# Reading an interface swap by swap: a minibinder for a protein tyrosine phosphatase

The starting design was an 81-residue helical minibinder, modelled against a protein tyrosine phosphatase. All structures and outcomes here came from computation, and none was measured in an experiment.

Target sequence: MIKTILFVCTGNTCRSAMAEGIFKKMLKGRTKDYIKFNIISAGISALPGMSPTPEAISVMFEHGIDISQHHAQELQEELIKKADLILVMTNEHKEYIHKEFIFTQNKTFLLKKFTLNNKSESNQNNERNYEIIDPIGRKIEFYRIVAKELKKNLKNILDKILEENNK

Starting design: NDPNDTPEERRERRYMGRILGRELRKTQREYRALKRQGLITEVRRRKYLGKIDDFLYYYDQANVKDQRLKRSIEEFKREVQ

Predicted structure:
Amino acid sequence: MIKTILFVCTGNTCRSAMAEGIFKKMLKGRTKDYIKFNIISAGISALPGMSPTPEAISVMFEHGIDISQHHAQELQEELIKKADLILVMTNEHKEYIHKEFIFTQNKTFLLKKFTLNNKSESNQNNERNYEIIDPIGRKIEFYRIVAKELKKNLKNILDKILEENNK
Amino acid sequence: NDPNDTPEERRERRYMGRILGRELRKTQREYRALKRQGLITEVRRRKYLGKIDDFLYYYDQANVKDQRLKRSIEEFKREVQ
């Protein structure tokens, strides 16, 4: 039963903050039981308390999502233990989690790989295709690309989670 | 100084500078404690480099204009590298 989903990026002010906002909105639109879910995010090297970047806030407003009250938090063991599913943006994030925390391998996945089956993985050798690139320091158009990529993958992820929870 | 800055923007800039300074000192203490214990692994080193990149990003974004703070961040970057 998947109820607590943790999104992880580096700073928790762009990718994971946007992922949290997008997923919360999608979940509210799909089920009245959304209140039973705990959707959280953190950053491996977050500066605690920082707001999302202005670009992330602006792009999320374009999608009807307000993340302006989000405050960055550092990834901690307590968050890892609470999570039923951990979704990361890059292989570097996954490596950090596996090396710094125990019992994470069966619940930590690249966000872009979570809904793929094993056959698709065996056919693709370029792991960079399954990463979400850090838009920080780039123009707002890159944030829009990242937001679209997140939204596409998170729709499929939500479908999978709801199907698995209904078994 | 940006000639379009309001008094509120100048106050916000100074506040961000104090926040970054506080978090830099905390981060330096954490890093140095781990280093003294021989506990800086490659993944931890990359973590602290990531924090340093964020310090520089927010310094520039908020236009903090605190040269002593900027030098401290850059010195810490060299220390971690």

The binder lay against the target mainly along its second helix. At one end, its Val43 packed against the target's helical residues Glu95, Tyr96, Lys99 and Glu100, while its Arg44 and Arg46 paired with nearby glutamates. In the middle, binder Lys47 and Lys51 both formed salt bridges with target Glu74.

Further along, the helix met the target's loops. Binder Asp54 and Phe55 rested on target Leu47, and binder Tyr57 on target Ile136. Binder Tyr58 touched target Leu47 and Met50 and hydrogen-bonded to target Thr13. From the binder's first helix, Met16 also reached target Met50.

## Trial 1: E23H

Carrying E23H, the design was predicted to bind far more strongly than the start. Glu23, on the binder's first helix, had only grazed target Pro48. Histidine packed against target Leu47 and Pro48 and hydrogen-bonded to the Pro48 backbone, so a ring able to donate a hydrogen bond probably suited this nonpolar loop better than a carboxylate.

Elsewhere, binder Arg46 gained packing with target Glu92, binder Lys51 gained a hydrogen bond to the backbone of target Ala46, and binder Tyr58 lost its bond to target Thr13. This variant became the running best.

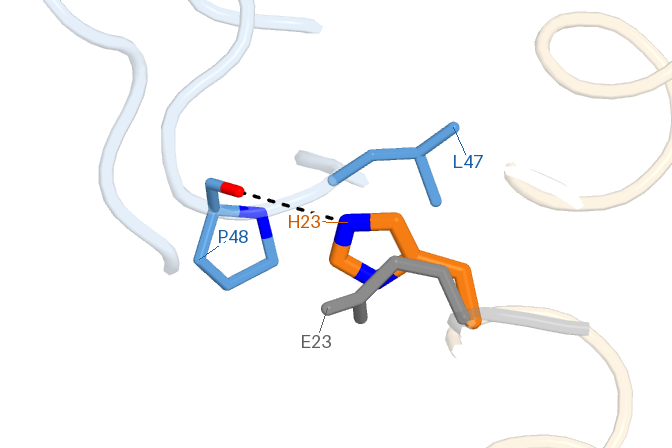
E23H beside target Leu47 and Pro48, with the old side chain in gray, the new one in orange and the target's residues in blue. In every panel, a dashed line is a polar contact in that particular model; the text counts only contacts that most of the models share.

## Trial 2: V43A and K47L

With V43A and K47L built in, the target was expected to find the binder a far looser partner. The variant could not be placed reliably, leaving only the old contacts as clues. Alanine would fill less of the helical patch that binder Val43 had covered. Binder Lys47 had lain against target Ile44 and Tyr96, and leucine could not reproduce its salt bridge to target Glu74. Either loss might have been responsible, and neither swap was kept.

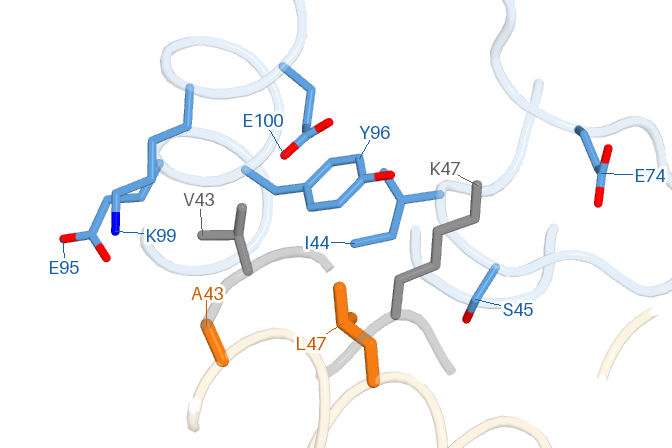
K47L and V43A with target Ile44, Glu74, Glu95, Tyr96, Lys99 and Glu100.

## Trial 3: Y58F

In the predictions, Y58F appeared to compromise binding severely. Binder Tyr58 had packed against target Met50, and without its hydroxyl no dependable complex emerged. The contacts did not explain this, since the hydrogen bond to target Thr13 was already absent from the running best. The swap was dropped.

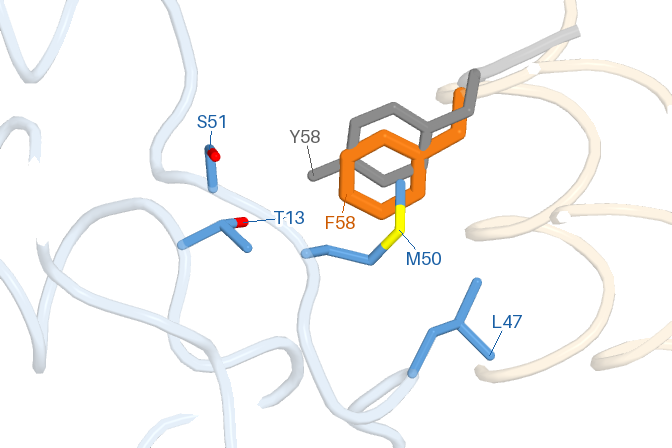
Y58F laid onto the earlier design's pose, near target Thr13, Leu47, Met50 and Ser51.

## Trial 4: D5A and Y58W

The D5A and Y58W swaps boosted predicted affinity for the target. Where binder Tyr58 had touched target Met50, tryptophan also reached target Thr13 and Thr53, its larger ring spanning more of the loop surface. Binder position 5, in a loop, made no lasting contact before or after. Tryptophan was therefore the likelier contributor, although the pairing left that unproven. Both swaps entered the running best.

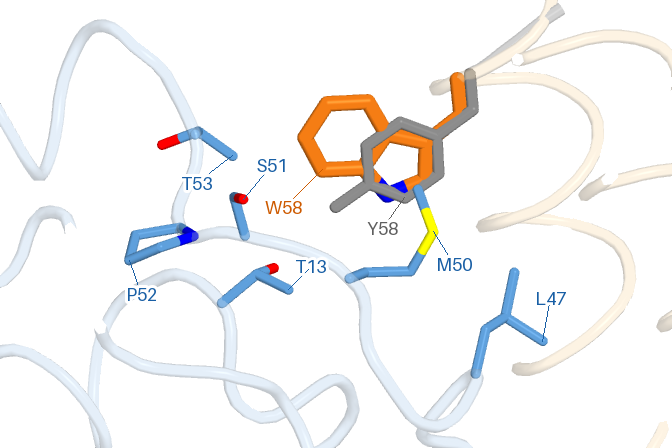
Y58W among target Thr13, Leu47, Met50, Ser51, Pro52 and Thr53.

## Trial 5: K51I and Y59F

Carrying K51I and Y59F, the design was modelled as a far weaker binder than the running best, with no clear placement on the target. Binder Lys51 had packed against target Ser45 and Leu47, bonded to the backbone of target Ala46 and paired with target Glu74. Isoleucine could supply neither polar interaction. Binder Tyr59 had no regular contact, so suspicion fell on K51I, though it was not tested alone. Both were discarded.

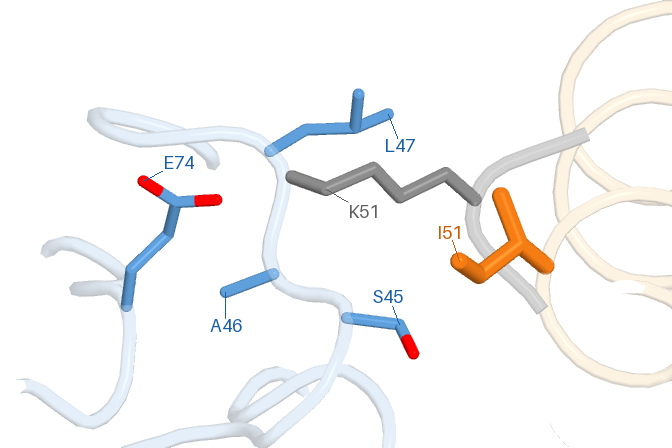
K51I with target Ser45, Ala46, Leu47 and Glu74.

## Trial 6: V43F

Once V43F was introduced, the target was predicted to hold the binder far more loosely. Binder Val43 had nestled against target Glu95, Tyr96, Lys99 and Glu100, whereas the phenylalanine variant found no convincing fit. The ring may have been too bulky for a spot where two helices met closely, and valine stayed.

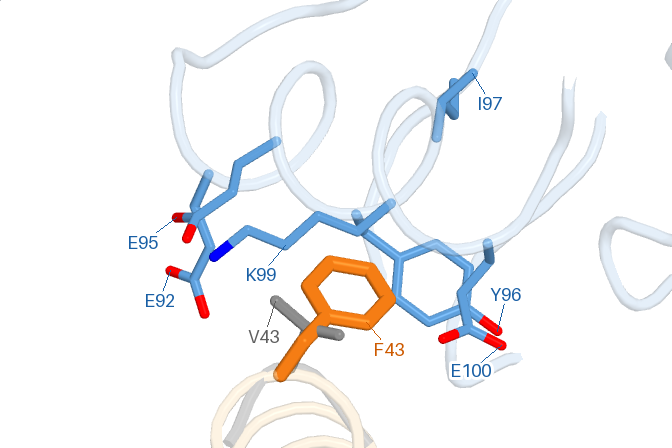
V43F laid onto the earlier design's pose, near target Glu92, Glu95, Tyr96, Ile97, Lys99 and Glu100.

## Trial 7: W58L

By computation, W58L appeared to weaken binding greatly. Binder Trp58 had covered target Thr13, Met50 and Thr53, and with leucine the binding arrangement became uncertain. A smaller, branched side chain probably could not replace a broad aromatic face across these loops. Tryptophan was retained.

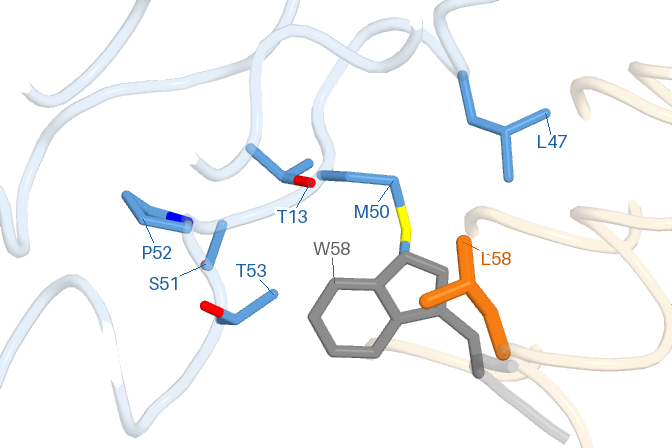
W58L with target Thr13, Leu47, Met50 and Thr53.

## Trial 8: L20P

The L20P swap compromised predicted affinity and was not kept. Binder Leu20 had only brushed target Leu47, and proline made no persistent contact, although binder Ile19 now touched target Met50. With so little contact lost, the cause may have lain in the backbone: proline lacks the amide hydrogen used in helical bonding and could have distorted the first helix.

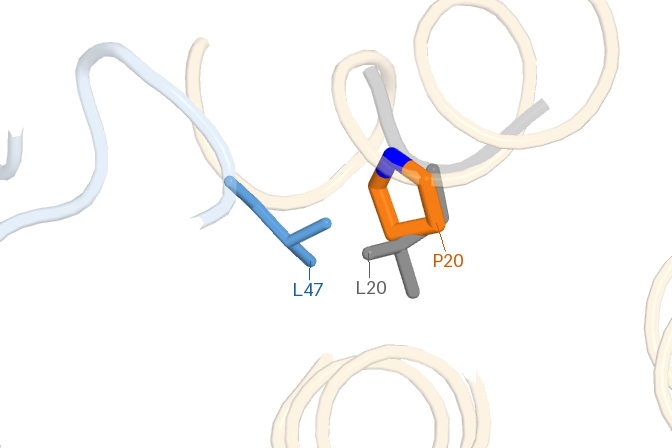
L20P beside target Leu47.

## Trial 9: Y57H

Carrying Y57H, the design was expected to bind far more weakly than the running best. Binder Tyr57 had rested on target Thr53 and Ile136, but the histidine variant had no trustworthy pose. Its smaller, more polar ring may have covered those side chains poorly. The swap was set aside.

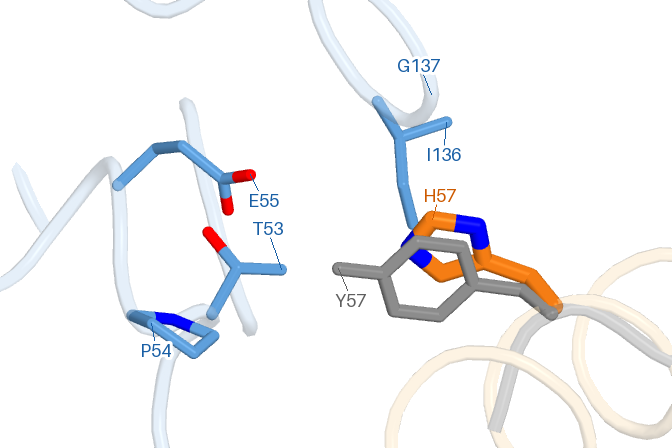
Y57H laid onto the earlier design's pose, near target Thr53, Pro54, Glu55, Ile136 and Gly137.

## Trial 10: H23M and G50H

With H23M and G50H engineered in, the binder became a far looser predicted partner, and its position on the target was unresolved. Methionine could not make the hydrogen bond from binder His23 to the backbone of target Pro48. Binder Gly50 had just skimmed target Ser45, so histidine there might have crowded the loop. The two effects could not be separated, and neither swap went forward.

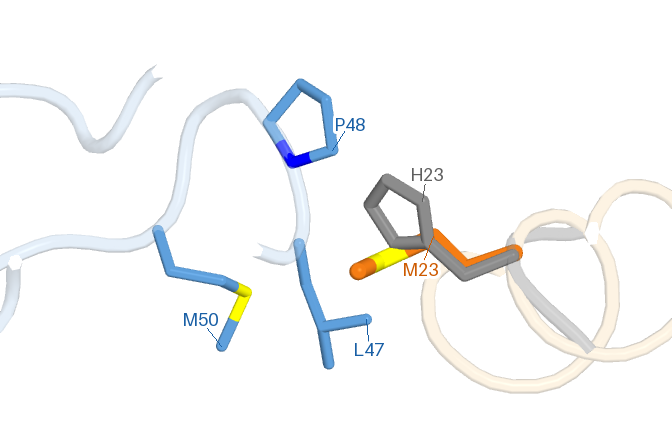
H23M laid onto the earlier design's pose, near target Leu47, Pro48 and Met50.

## Trial 11: Y57W

As modelled, Y57W appeared to compromise binding heavily. Binder Tyr57 had fitted against target Thr53 and Ile136, and tryptophan gave no reliable complex. Since both a smaller and a larger ring had fared badly, the site seemed to favor tyrosine's particular shape, or perhaps its hydroxyl. The running best was unchanged.

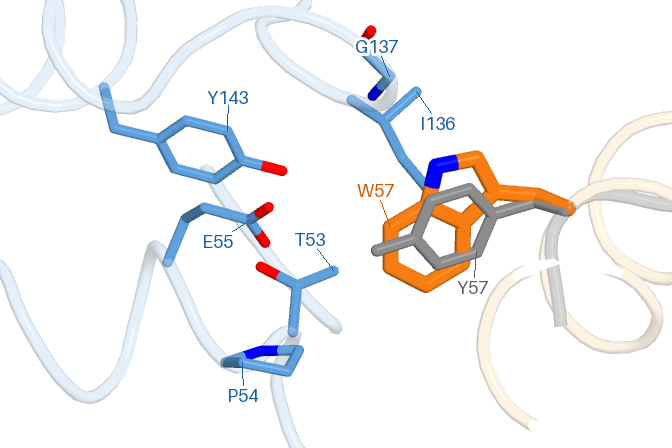
Y57W laid onto the earlier design's pose, near target Thr53, Pro54, Ile136, Gly137 and Tyr143.

## Trial 12: Y57L and W58L

The Y57L and W58L swaps sharply lowered predicted affinity and left no well-defined pose. Together they removed the rings that had covered target Thr13, Met50, Thr53 and Ile136. Because W58L alone had already caused a large drop, the pair said little about leucine at binder position 57. Both were rejected.

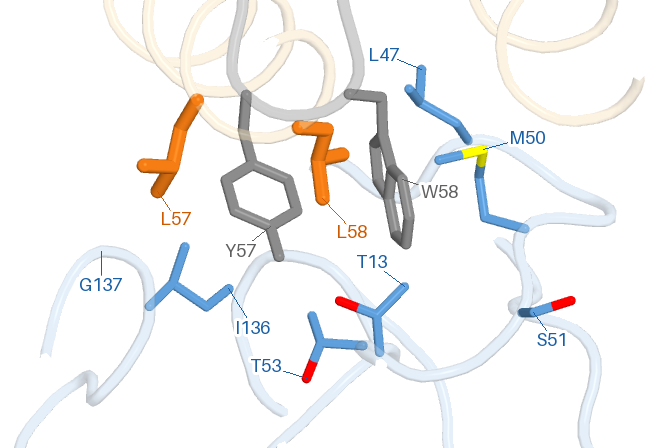
W58L and Y57L with target Thr13, Leu47, Met50, Thr53 and Ile136.

## Trial 13: D54L

Carrying D54L, the design was predicted to be a stronger binder than the running best. Binder Asp54 had held a charge against the hydrophobic side chain of target Leu47. Leucine kept that contact and added packing against target Ser45, probably also avoiding the cost of stripping water from a carboxylate. The swap joined the running best.

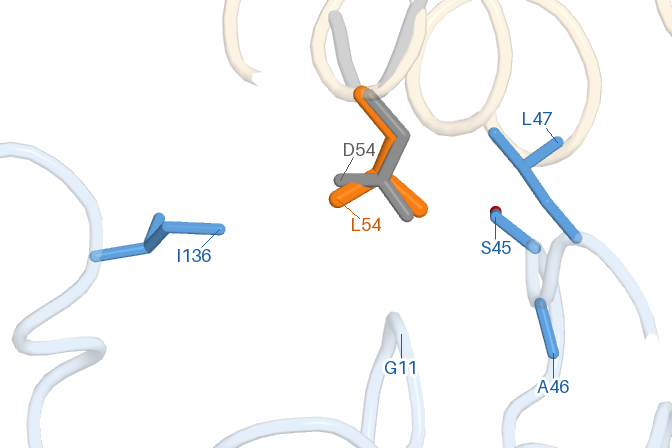
D54L with target Gly11, Ser45, Ala46, Leu47 and Ile136.

## Trial 14: R46K

Given R46K, the target was expected to find the binder an essentially unchanged partner. Binder Arg46 had formed a salt bridge with target Glu95, while lysine packed against target Glu92 instead. Both kept a positive charge near this acidic helix, which may have made them interchangeable. With no gain, arginine stayed.

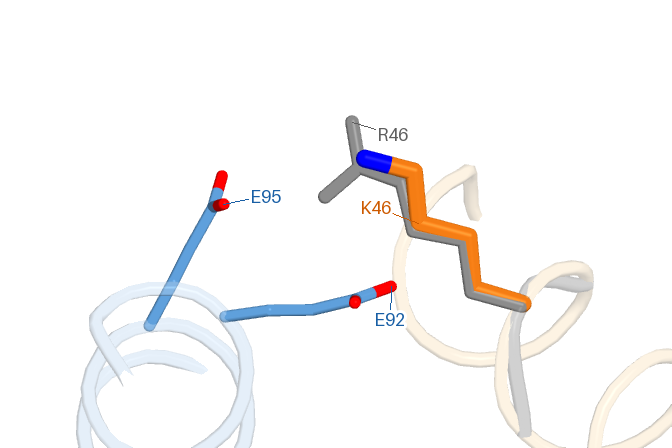
R46K beside target Glu92 and Glu95.

## Trial 15: R44D

In the calculations, R44D appeared to compromise binding. Binder Arg44 had packed against target Glu100 and formed a salt bridge with it. Aspartate put a negative charge close to the same glutamate, presumably turning attraction into repulsion. The swap was not adopted.

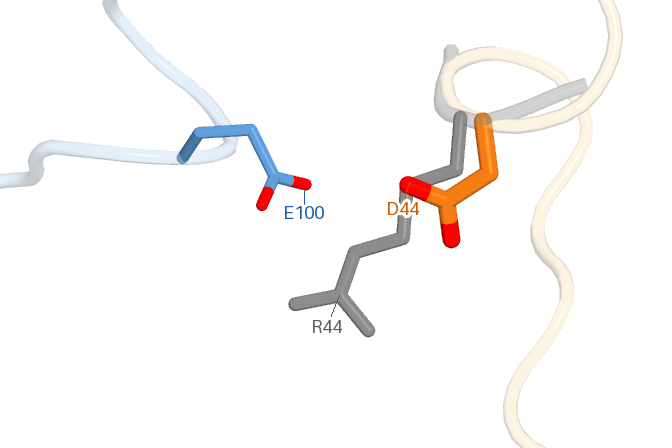
R44D beside target Glu100.

## Trial 16: W58F and Q61E

The W58F and Q61E swaps left predicted affinity about the same, and neither was kept. In the running best, binder Trp58 touched target Met50 and Thr53, whereas phenylalanine touched target Leu47 and Met50. Binder Gln61 had rested on target Pro54, and glutamate brought a like charge near target Glu55.

Phenylalanine at binder position 58 was thus tolerated here despite its large penalty in trial 3. The surrounding sequence, which now included binder Leu54 and Glu61, may have mattered, but the contacts did not settle why.

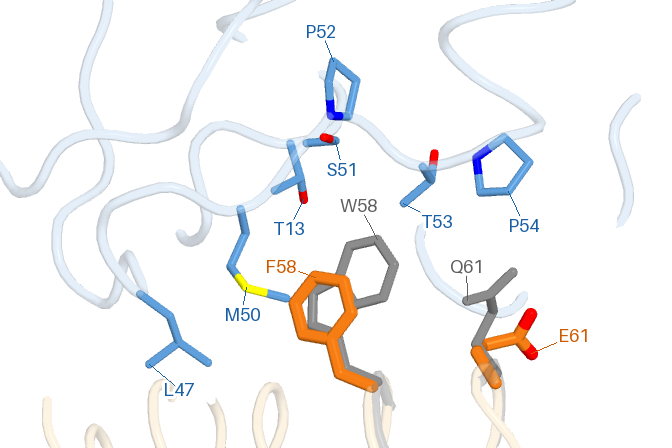
W58F and Q61E with target Leu47, Met50, Thr53 and Pro54.

## Trial 17: L54M

Carrying L54M, the design was predicted to bind much like the running best. Binder Leu54 had packed against target Ser45 and Leu47, while methionine met target Gly11, Leu47 and Ile136. Nonpolar cover for target Leu47 seemed to matter more than the exact shape providing it. Leucine remained.

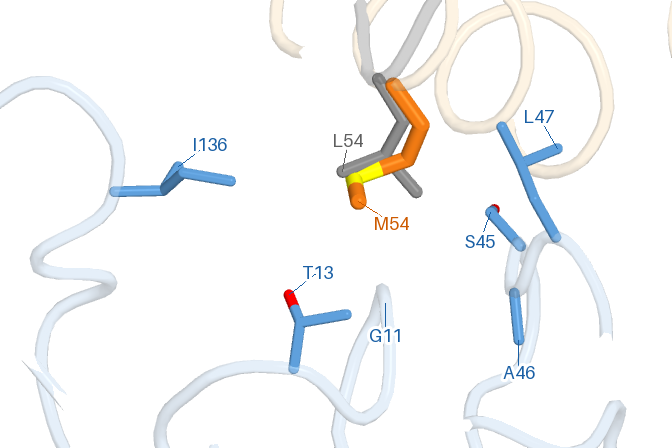
L54M with target Gly11, Thr13, Ser45, Ala46, Leu47 and Ile136.

## Trial 18: K47Q and F55I

With K47Q and F55I installed, the target was expected to hold the binder about as tightly as before. Glutamine at binder position 47 gave up the salt bridge to target Glu74 but stayed against target Tyr96, hydrogen-bonding to it and to the backbone of target Ile44. These bonds may have offset the loss. Isoleucine touched target Leu47, as binder Phe55 had.

Binder Trp58 also gained contact with target Pro52, while binder Lys51 lost its bond to the backbone of target Ala46. Neither swap was carried forward.

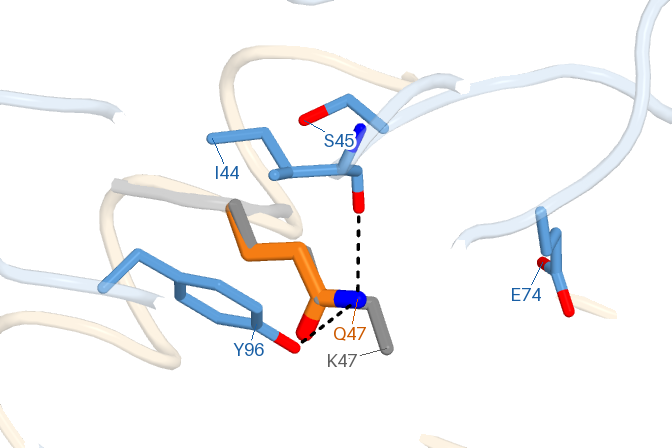
K47Q with target Ile44, Ser45, Glu74 and Tyr96.

## The final design: D5A, E23H, D54L and Y58W

The best design overall combined D5A, E23H, D54L and Y58W. It was predicted to bind far better than the start, through a confidently modelled interface.

Final sequence: NDPNATPEERRERRYMGRILGRHLRKTQREYRALKRQGLITEVRRRKYLGKIDLFLYWYDQANVKDQRLKRSIEEFKREVQ

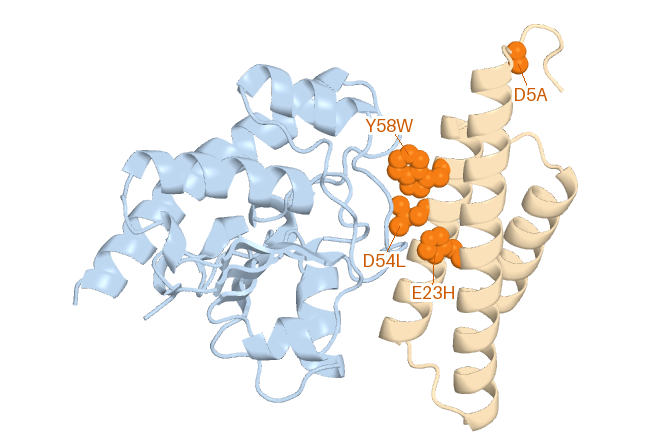
The whole final complex, with the target in pale blue, the binder in pale orange and the side chains that differ from the start as orange spheres.

## What this target wanted from a binder

Around the target loop bearing Leu47, Pro48 and Met50, the predictions favored rings and nonpolar side chains over acids. On the binder, that meant histidine at 23 for packing and a hydrogen bond to the target backbone, leucine or methionine at 54, and a hydrophobic residue at 55. They also favored tyrosine at 57 and tryptophan at 58, where phenylalanine was tolerated in only one setting.

Toward the target's glutamates, the predictions favored a compact valine at binder position 43, with arginine at 44, arginine or lysine at 46, and probably lysine at 51. Binder position 47 appeared to suit a long polar side chain, either lysine or glutamine.

The binder changes they disfavored were a bulky ring at 43, a negative charge at 44, proline at 20, histidine or tryptophan at 57, and leucine at 58. The pairs V43A with K47L, K51I with Y59F, and H23M with G50H also fared very poorly, though no single swap among them could be blamed.